The target is an MD-2-related lipid-recognition domain-containing protein from flowering plants. The site combines an aromatic-rich strand region with a neighboring proline-rich loop.

Target: MSRIAILPLLLVFSTIARATDVQYCEENAEYEVKVKEVNISPNPIARGEPATFTISATTGRGITGGKLVIEVTYFGWHIHSETHDLCSETTCPVETGDFLVAHSQVLPGYTPPGSYSLQMKMLDSQKKELTCIKFSIDIGSVPSVADM

Starting design, a 72-residue minibinder: QFFFDVEDDEGNASYENLEKIFLAFAESLLEEAKNNPTLRRKVLKLLKEAKKKGDYKSGIKKLIKYGKEYFQ

In silico complex, binder last:
């Protein structure tokens, strides 16, 4: 009578991207800015397409300016560094409490796929280190052979 | 636009890792250059020279220079 062709409904795994694992550069350092989460979208990052880095943080004091210094390592070799004005990546002044830092970038198409190690320092306007974190990003492969 | 700046590494990059880095950049650049026979010939020549001499550090710098030159 009724044929229920229910595929065994294996629950479709949720594909929601997880927050990136983040470590402080020094575990015992007393950082004035505490990082709660780093989110990278898309993950893996696709070369030649925009990628967005979002850092959720909290501060115990107001911040009127500063710099973000990013160092990039690939297989243990330092391959890149950037410095960004903090107030270009968040709304200044930053009040005591929660705030968000966001940056979008396009990686060159010749960027090799794989895992990259990033270190981000946040400095105030007097170059005092507010925080320093390390995390990994993944850059995806371009399919070279598609199923035809 | 994001551009790689390659400087001497103060970290612990082993010689084996330099070869991996070199091959990864060469493969990516060859794929990006699939419609550029001049660039492809330069990269293939560099592959032969780096493997013969075992000098991957210089090779990586040249690969990145080619990428910047051709894909600005």
């Amino acid at each position: 009578m009724s044929r229920i062709a229910i595929l065994p409904l294996l629950l479709v795994f949720s594909t929601i991207a997880r927050a990136t694992d983040v470590q402080y550069c020094e575990e015992n350092a007393e950082y004035e800015v505490k990082v709660k989460e780093v989110n990278i979208s898309p993950n893996p990052i696709a070369r030649g397409e925009p990628a967005t880095f979002t850092i959720s943080a909290t501060t115990g004091r107001g911040i009127t300016g500063g710099k973000l210094v990013i160092e990039v390592t690939y297989f243990g070799w330092h391959i890149h560094s950037e410095t960004h004005d903090l107030c270009s990546e968040t709304t200044c002044p930053v009040e005591t409490g929660d705030f968000l830092v966001a940056h979008s970038q396009v990686l060159p198409g010749y960027t090799p796929p794989g895992s990259y190690s990033l270190q981000m320092k946040m400095l105030d306007s007097q170059k005092k280190e507010l925080t320093c974190i390390k995390f990994s990003i993944d850059i995806g492969s371009v399919p070279s052979v598609a199923d035809m | 636009q994001f551009f790689f700046d390659v400087e001497d590494d103060e970290g612990n990059a082993s010689y084996e890792n330099l070869e991996k880095i070199f091959l990864a950049f060469a493969e990516s650049l060859l794929e990006e250059a699939k419609n550029n026979p001049t660039l492809r010939r330069k990269v293939l020549k560099l592959l032969k020279e780096a493997k013969k001499k075992g000098d991957y550090k210089s090779g990586i710098k040249k690969l990145i220079k080619y990428g910047k030159e051709y894909f600005q």

All structures and binding effects here are predictions from modelled interfaces, not measurements. Each mutant is built on the baseline, the best design so far. Its swaps, all in the binder, are judged together.

## Mutant 1

Model output for histidine in place of Phe3, serine in place of Glu7 and alanine in place of Ile21: impaired binding. His3 keeps the backbone hydrogen bond to target His80, and position 7 stays peripheral. In helix 1, Ala21 loses target Trp77 and Ala24 loses target Tyr74 and Pro112, suggesting that Ile21's bulk helps seat the helix.

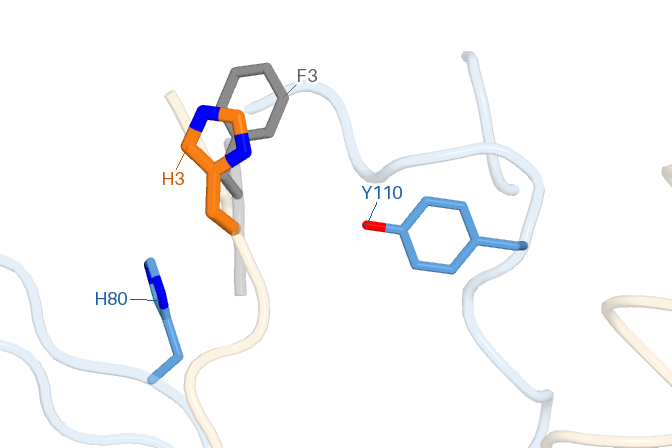
Histidine in place of Phe3 near target His80 and Tyr110, with old side chains gray, new ones orange and target residues blue. Each close-up shows one of several predicted models, with close polar atoms joined by dashes; the text counts only contacts that most of the models share.

## Mutant 2

With glutamine in place of Asp9 and arginine in place of both Phe25 and Lys57, affinity in silico falls far below the baseline. No reliable pose emerges. Phe25 lies against target Tyr74 and Pro112 in the baseline, a largely nonpolar patch that may tolerate charge poorly.

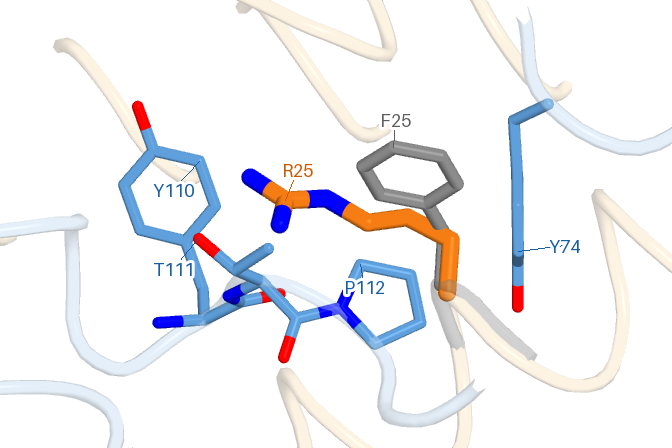
Arginine in place of Phe25, overlaid on the earlier pose, with target Tyr74, Tyr110 and Pro112.

## Mutant 3

In this model, methionine in place of Asp5, isoleucine in place of Asn17 and valine in place of Phe25 leave binding much worse. The placement is uncertain. Isoleucine cannot make Asn17's hydrogen bond to the backbone of target Phe75, and valine lacks Phe25's reach.

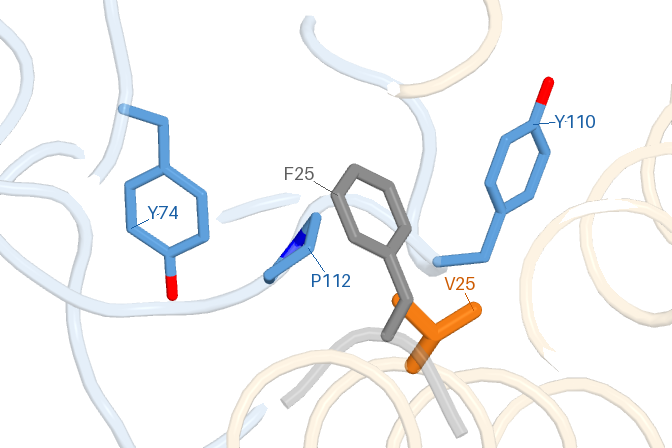
Valine in place of Phe25, with target Tyr74, Tyr110 and Pro112.

## Mutant 4

Tyrosine in place of Phe2, valine in place of Asn17 and aspartate in place of Lys68 improve predicted binding. Asp68, in helix 3, hydrogen-bonds to target Tyr110, which lysine only grazed; a carboxylate is a good acceptor for a tyrosine hydroxyl. Binder Ser28 gains hydrogen bonds to the backbone of target Tyr110 and Thr111. Val17 keeps contact with target Phe75 without asparagine's hydrogen bond, while Tyr2 leaves target His80. This becomes the baseline.

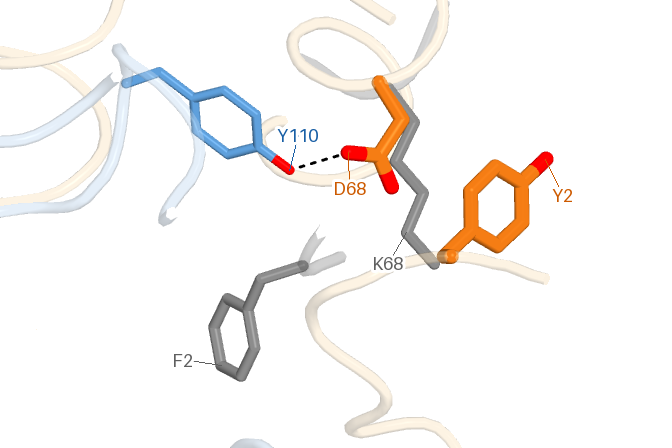
Tyrosine in place of Phe2 and aspartate in place of Lys68 near target Tyr110, with the old binder overlaid on the new pose.

## Mutant 5

Given tryptophan in place of Glu10, valine in place of Ala24 and leucine in place of Phe25, modelled affinity drops sharply. The binder finds no dependable pose. Valine may crowd target Tyr74 and Pro112 where alanine fits, and leucine removes the ring that now meets target Tyr110.

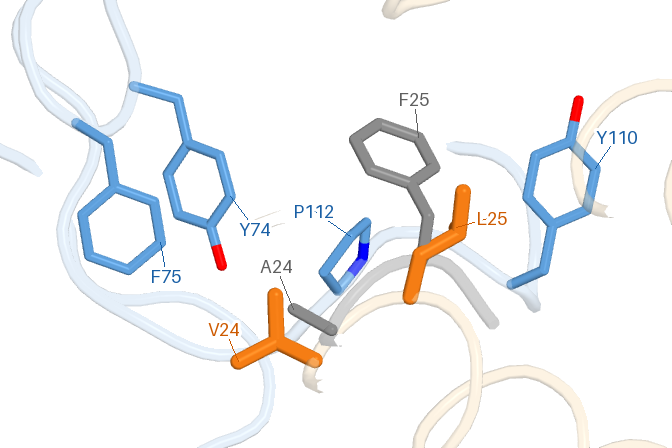
Valine in place of Ala24 and leucine in place of Phe25, with target Tyr74, Phe75, Tyr110 and Pro112.

## Mutant 6

In the model, isoleucine in place of both Val6 and Leu18, with valine in place of Phe25, makes a far poorer binder. Its position is unresolved. The swaps reshape contacts with target Trp77 and Tyr110 while staying hydrophobic, so shape probably matters too.

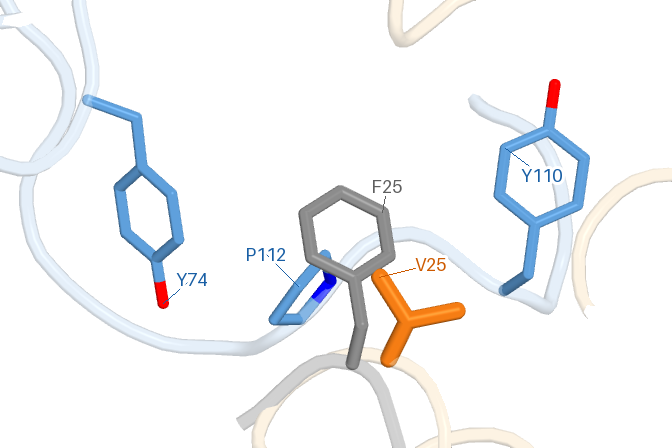
Valine in place of Phe25, beside target Tyr74, Tyr110 and Pro112.

## Mutant 7

Model output for valine in place of Phe3, isoleucine in place of Phe25 and asparagine in place of Asp68: severely impaired binding. No pose is trustworthy. The swaps remove rings that covered target His80 through to the proline-rich loop, and neutralize target Tyr110's hydrogen-bond partner; any could contribute.

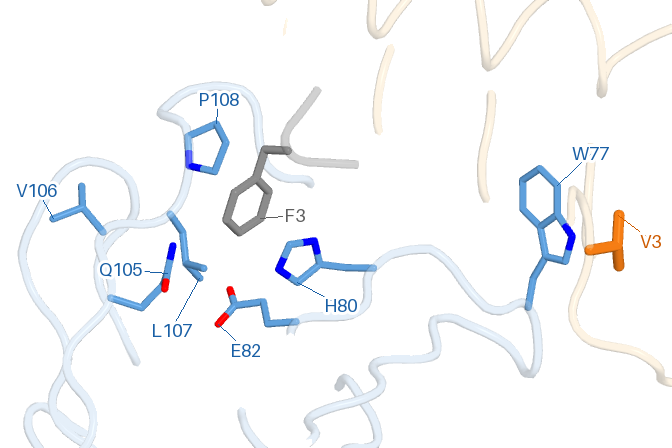
Valine in place of Phe3, overlaid on the earlier pose, with target His80, Gln105, Leu107 and Pro108.

## Mutant 8

With valine in place of Phe25, leucine in place of Ile60 and glutamate in place of Ile64, affinity in silico declines. Val25 reaches target Pro112 but not Tyr110, and Leu60 loses target Trp77. Glu64 now meets target Tyr110 and binder Glu32 forms a salt bridge with target Arg47, apparently without making up the loss.

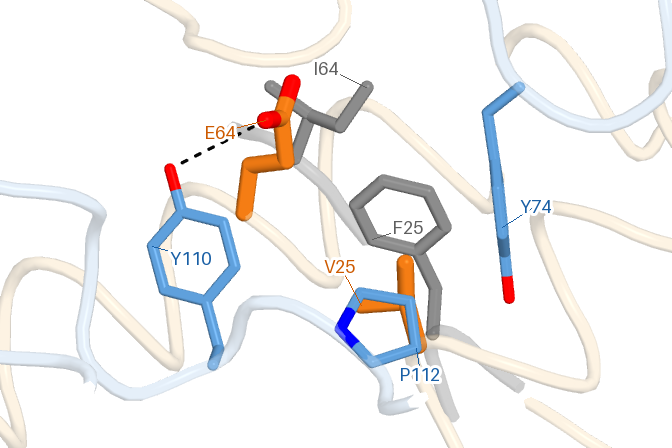
Valine in place of Phe25 and glutamate in place of Ile64, with target Tyr74, Tyr110 and Pro112.

## Mutant 9

In this model, leucine in place of Phe3, serine in place of Leu18 and tyrosine in place of Ala24 leave binding far worse. Docking is uncertain. Serine offers target Trp77 little nonpolar surface, and tyrosine may be too large for Ala24's space.

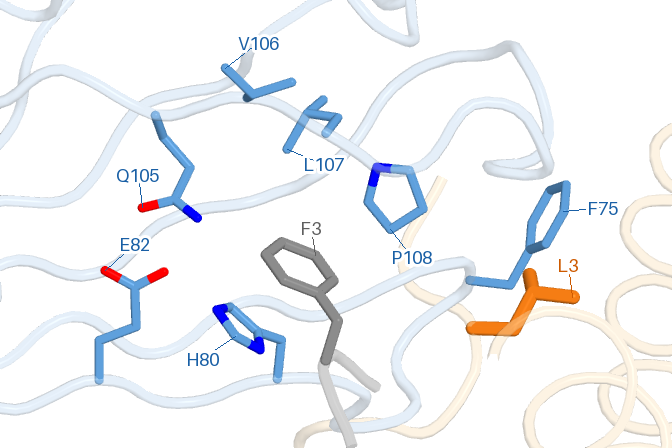
Leucine in place of Phe3, overlaid on the earlier pose, with target His80, Gln105, Leu107 and Pro108.

## Mutant 10

Threonine in place of Ala24, asparagine in place of Leu29 and tyrosine in place of Ile64 greatly impair predicted binding. No convincing pose forms. Position 24 again grows, while the target's Tyr110 loses a nonpolar neighbor in Leu29.

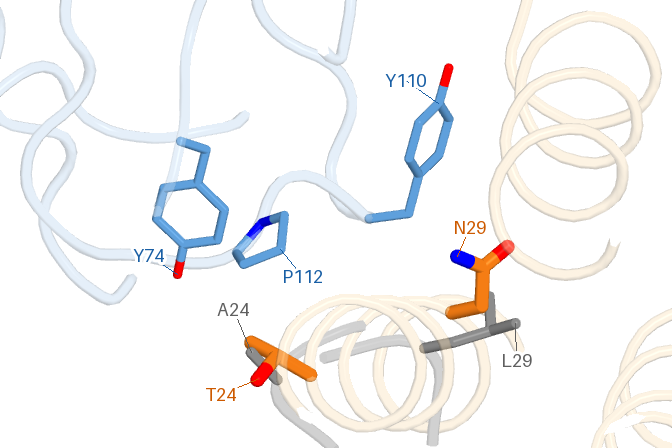
Threonine in place of Ala24 and asparagine in place of Leu29, with target Tyr74, Tyr110 and Pro112.

## Mutant 11

With leucine in place of Phe3, tyrosine in place of Phe4 and valine in place of Leu29, computed affinity falls steeply. Leu3 retains target Pro108 but loses Gln105 and Leu107. Tyr4 gains a hydrogen bond to target Thr111 but leaves Ile79, and Val29 still meets target Tyr110. Binder Ser28 loses its bonds to the loop backbone, which may outweigh the new one.

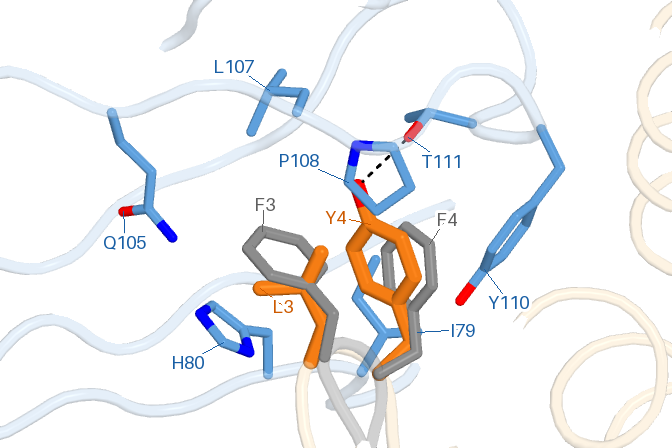
Leucine in place of Phe3 and tyrosine in place of Phe4, with target Ile79, His80, Pro108 and Thr111.

## Mutant 12

In the model, phenylalanine in place of Tyr2, aspartate in place of Val17 and lysine in place of Asp68 make a poorer binder. Phe2 settles against target His80, Gln105, Leu107 and Pro108, partly replacing Phe3. The likelier costs are that charged Asp17 hardly reaches target Phe75 and Lys68 loses the hydrogen bond to target Tyr110.

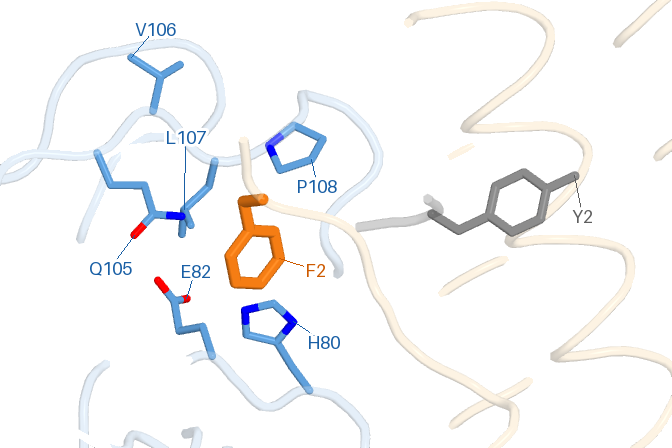
Phenylalanine in place of Tyr2 near target His80, Gln105, Leu107 and Pro108, with the old binder overlaid on the new pose.

## Mutant 13

Model output for lysine in place of Glu10, valine in place of Leu18 and proline in place of Glu31: impaired binding. Lys10 loses target Trp77 and His78, though Val18 still meets Trp77. Pro31 leaves target Val142 and may distort helix 1, consistent with nearby Ser28 losing its bonds to the target backbone.

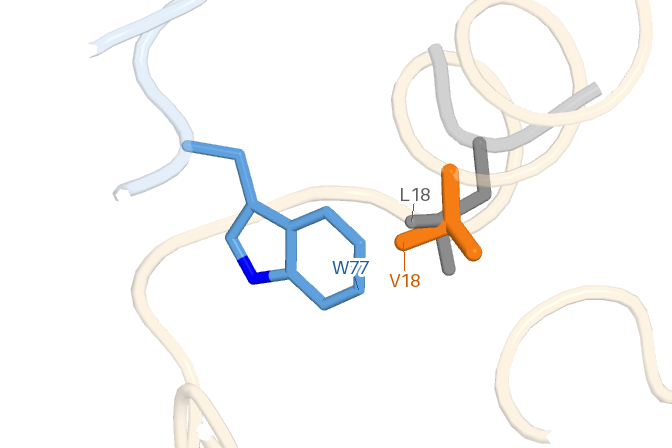
Valine in place of Leu18, with target Trp77.

## Mutant 14

With phenylalanine in place of Val6, asparagine in place of Val17 and alanine in place of Gly67, affinity in silico declines. Phe6 keeps target Ile79 but loses Trp77, perhaps fitting less well than compact valine. Asn17 regains its hydrogen bond to target Phe75, and Ala67 meets target Tyr110, but binder Ser28 loses its bond to that tyrosine's backbone.

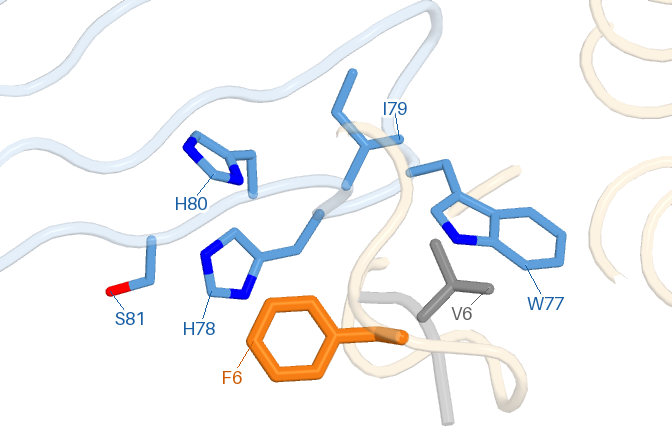
Phenylalanine in place of Val6, with target Trp77, His78 and Ile79.

## Mutant 15

In this model, phenylalanine in place of Tyr2, threonine in place of Asp5 and asparagine in place of Glu10 leave binding far better. Asp5 paired with target Ile79 through the backbone; Thr5 instead hydrogen-bonds to His80 and the backbone of Ser81. Asn10 bonds to the backbone of target His78, replacing Glu10's backbone link to Trp77. These neutral polar groups can donate hydrogen bonds, which plausibly suits an exposed strand edge. Phe2 again takes over contacts from Phe3, as in mutant 12, so its return does not assure a gain. All three swaps enter the baseline.

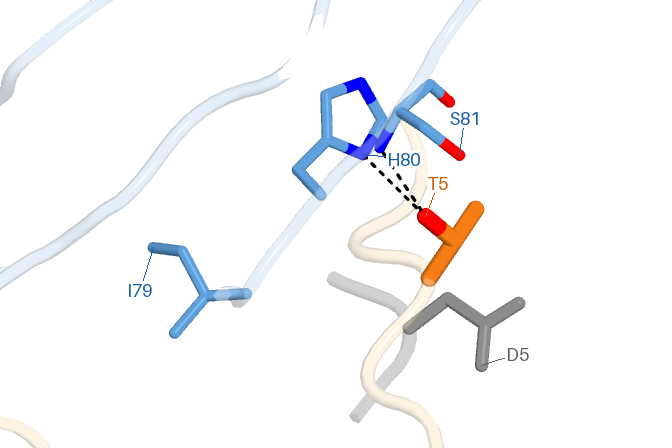
Threonine in place of Asp5, with target Ile79, His80 and Ser81.

## Mutant 16

Methionine in place of Phe4, arginine in place of Ala13 and glutamine in place of Asp68 strongly impair predicted binding. The binder shifts. Met4 trades target Ile79, Tyr110 and Thr111 for His80, and Gln68 loses the Tyr110 hydrogen bond, while Arg13 stays against target Trp77. Phe4's ring may be needed to bridge strand and loop.

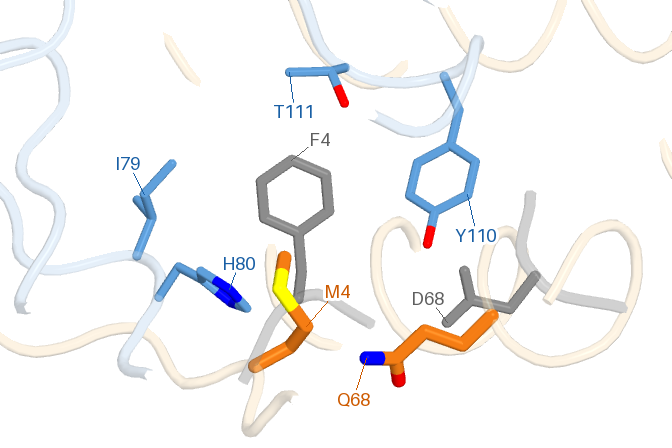
Methionine in place of Phe4 and glutamine in place of Asp68, with target Ile79, His80, Tyr110 and Thr111.

## Mutant 17

With aspartate in place of Thr5, glutamate in place of Asn10 and alanine in place of Gly67, computed affinity falls far below the baseline. Asp5 only brushes target His78 and Glu10 disengages, while Ala67 meets target Tyr110. Since Phe2 remains, this points to the value of Thr5 and Asn10 as a pair, though Ala67 may share responsibility.

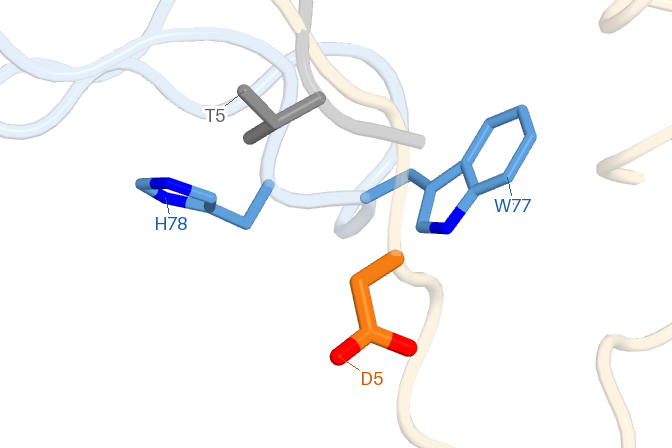
Aspartate in place of Thr5 near target Trp77 and His78, with the old binder overlaid on the new pose.

## The best design and what the target favors

Mutant 15 is the best overall, predicted to bind far better than the start through a confidently modelled interface. It differs from the start at Thr5, Asn10, Val17 and Asp68.

Final design: QFFFTVEDDNGNASYEVLEKIFLAFAESLLEEAKNNPTLRRKVLKLLKEAKKKGDYKSGIKKLIKYGDEYFQ

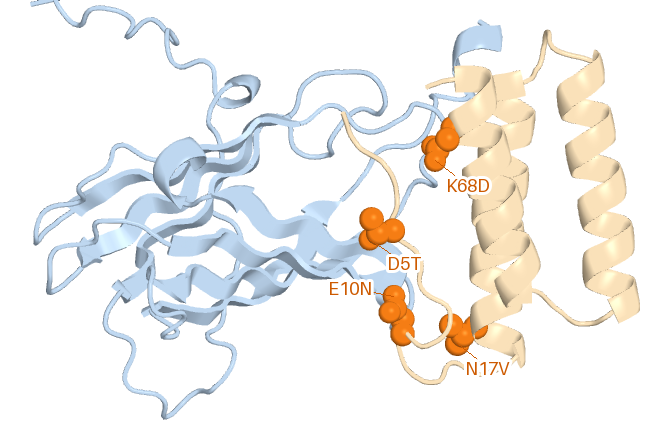
The final complex, with the target pale blue, the binder pale orange and side chains that differ from the start as orange spheres.

Along the target's His78–Ser81 strand, the predictions favor small, neutral hydrogen-bonding residues, Thr5 and Asn10, with binder Phe2 and Phe4 spanning to the target's proline-rich loop. Target Phe75 and Trp77 suit aliphatic partners: binder Val6, Val17, Leu18, Ile21 and Ile60. The target's Pro112 and Tyr110 favor a small residue at binder position 24, a phenyl ring at 25 and nonpolar Leu29. Binder Ser28 bonds to that loop's backbone, and Asp68 supplies an acceptor for target Tyr110.

The predictions disfavor enlarging Ala24, replacing Phe3, Phe4, Phe25 or Asp68, restoring acids at positions 5 and 10, and putting charge at 17 or proline in helix 1. Every mutant replacing Phe25 is computed to be worse, usually by a large margin, but no swap is tested alone, so each preference remains an inference.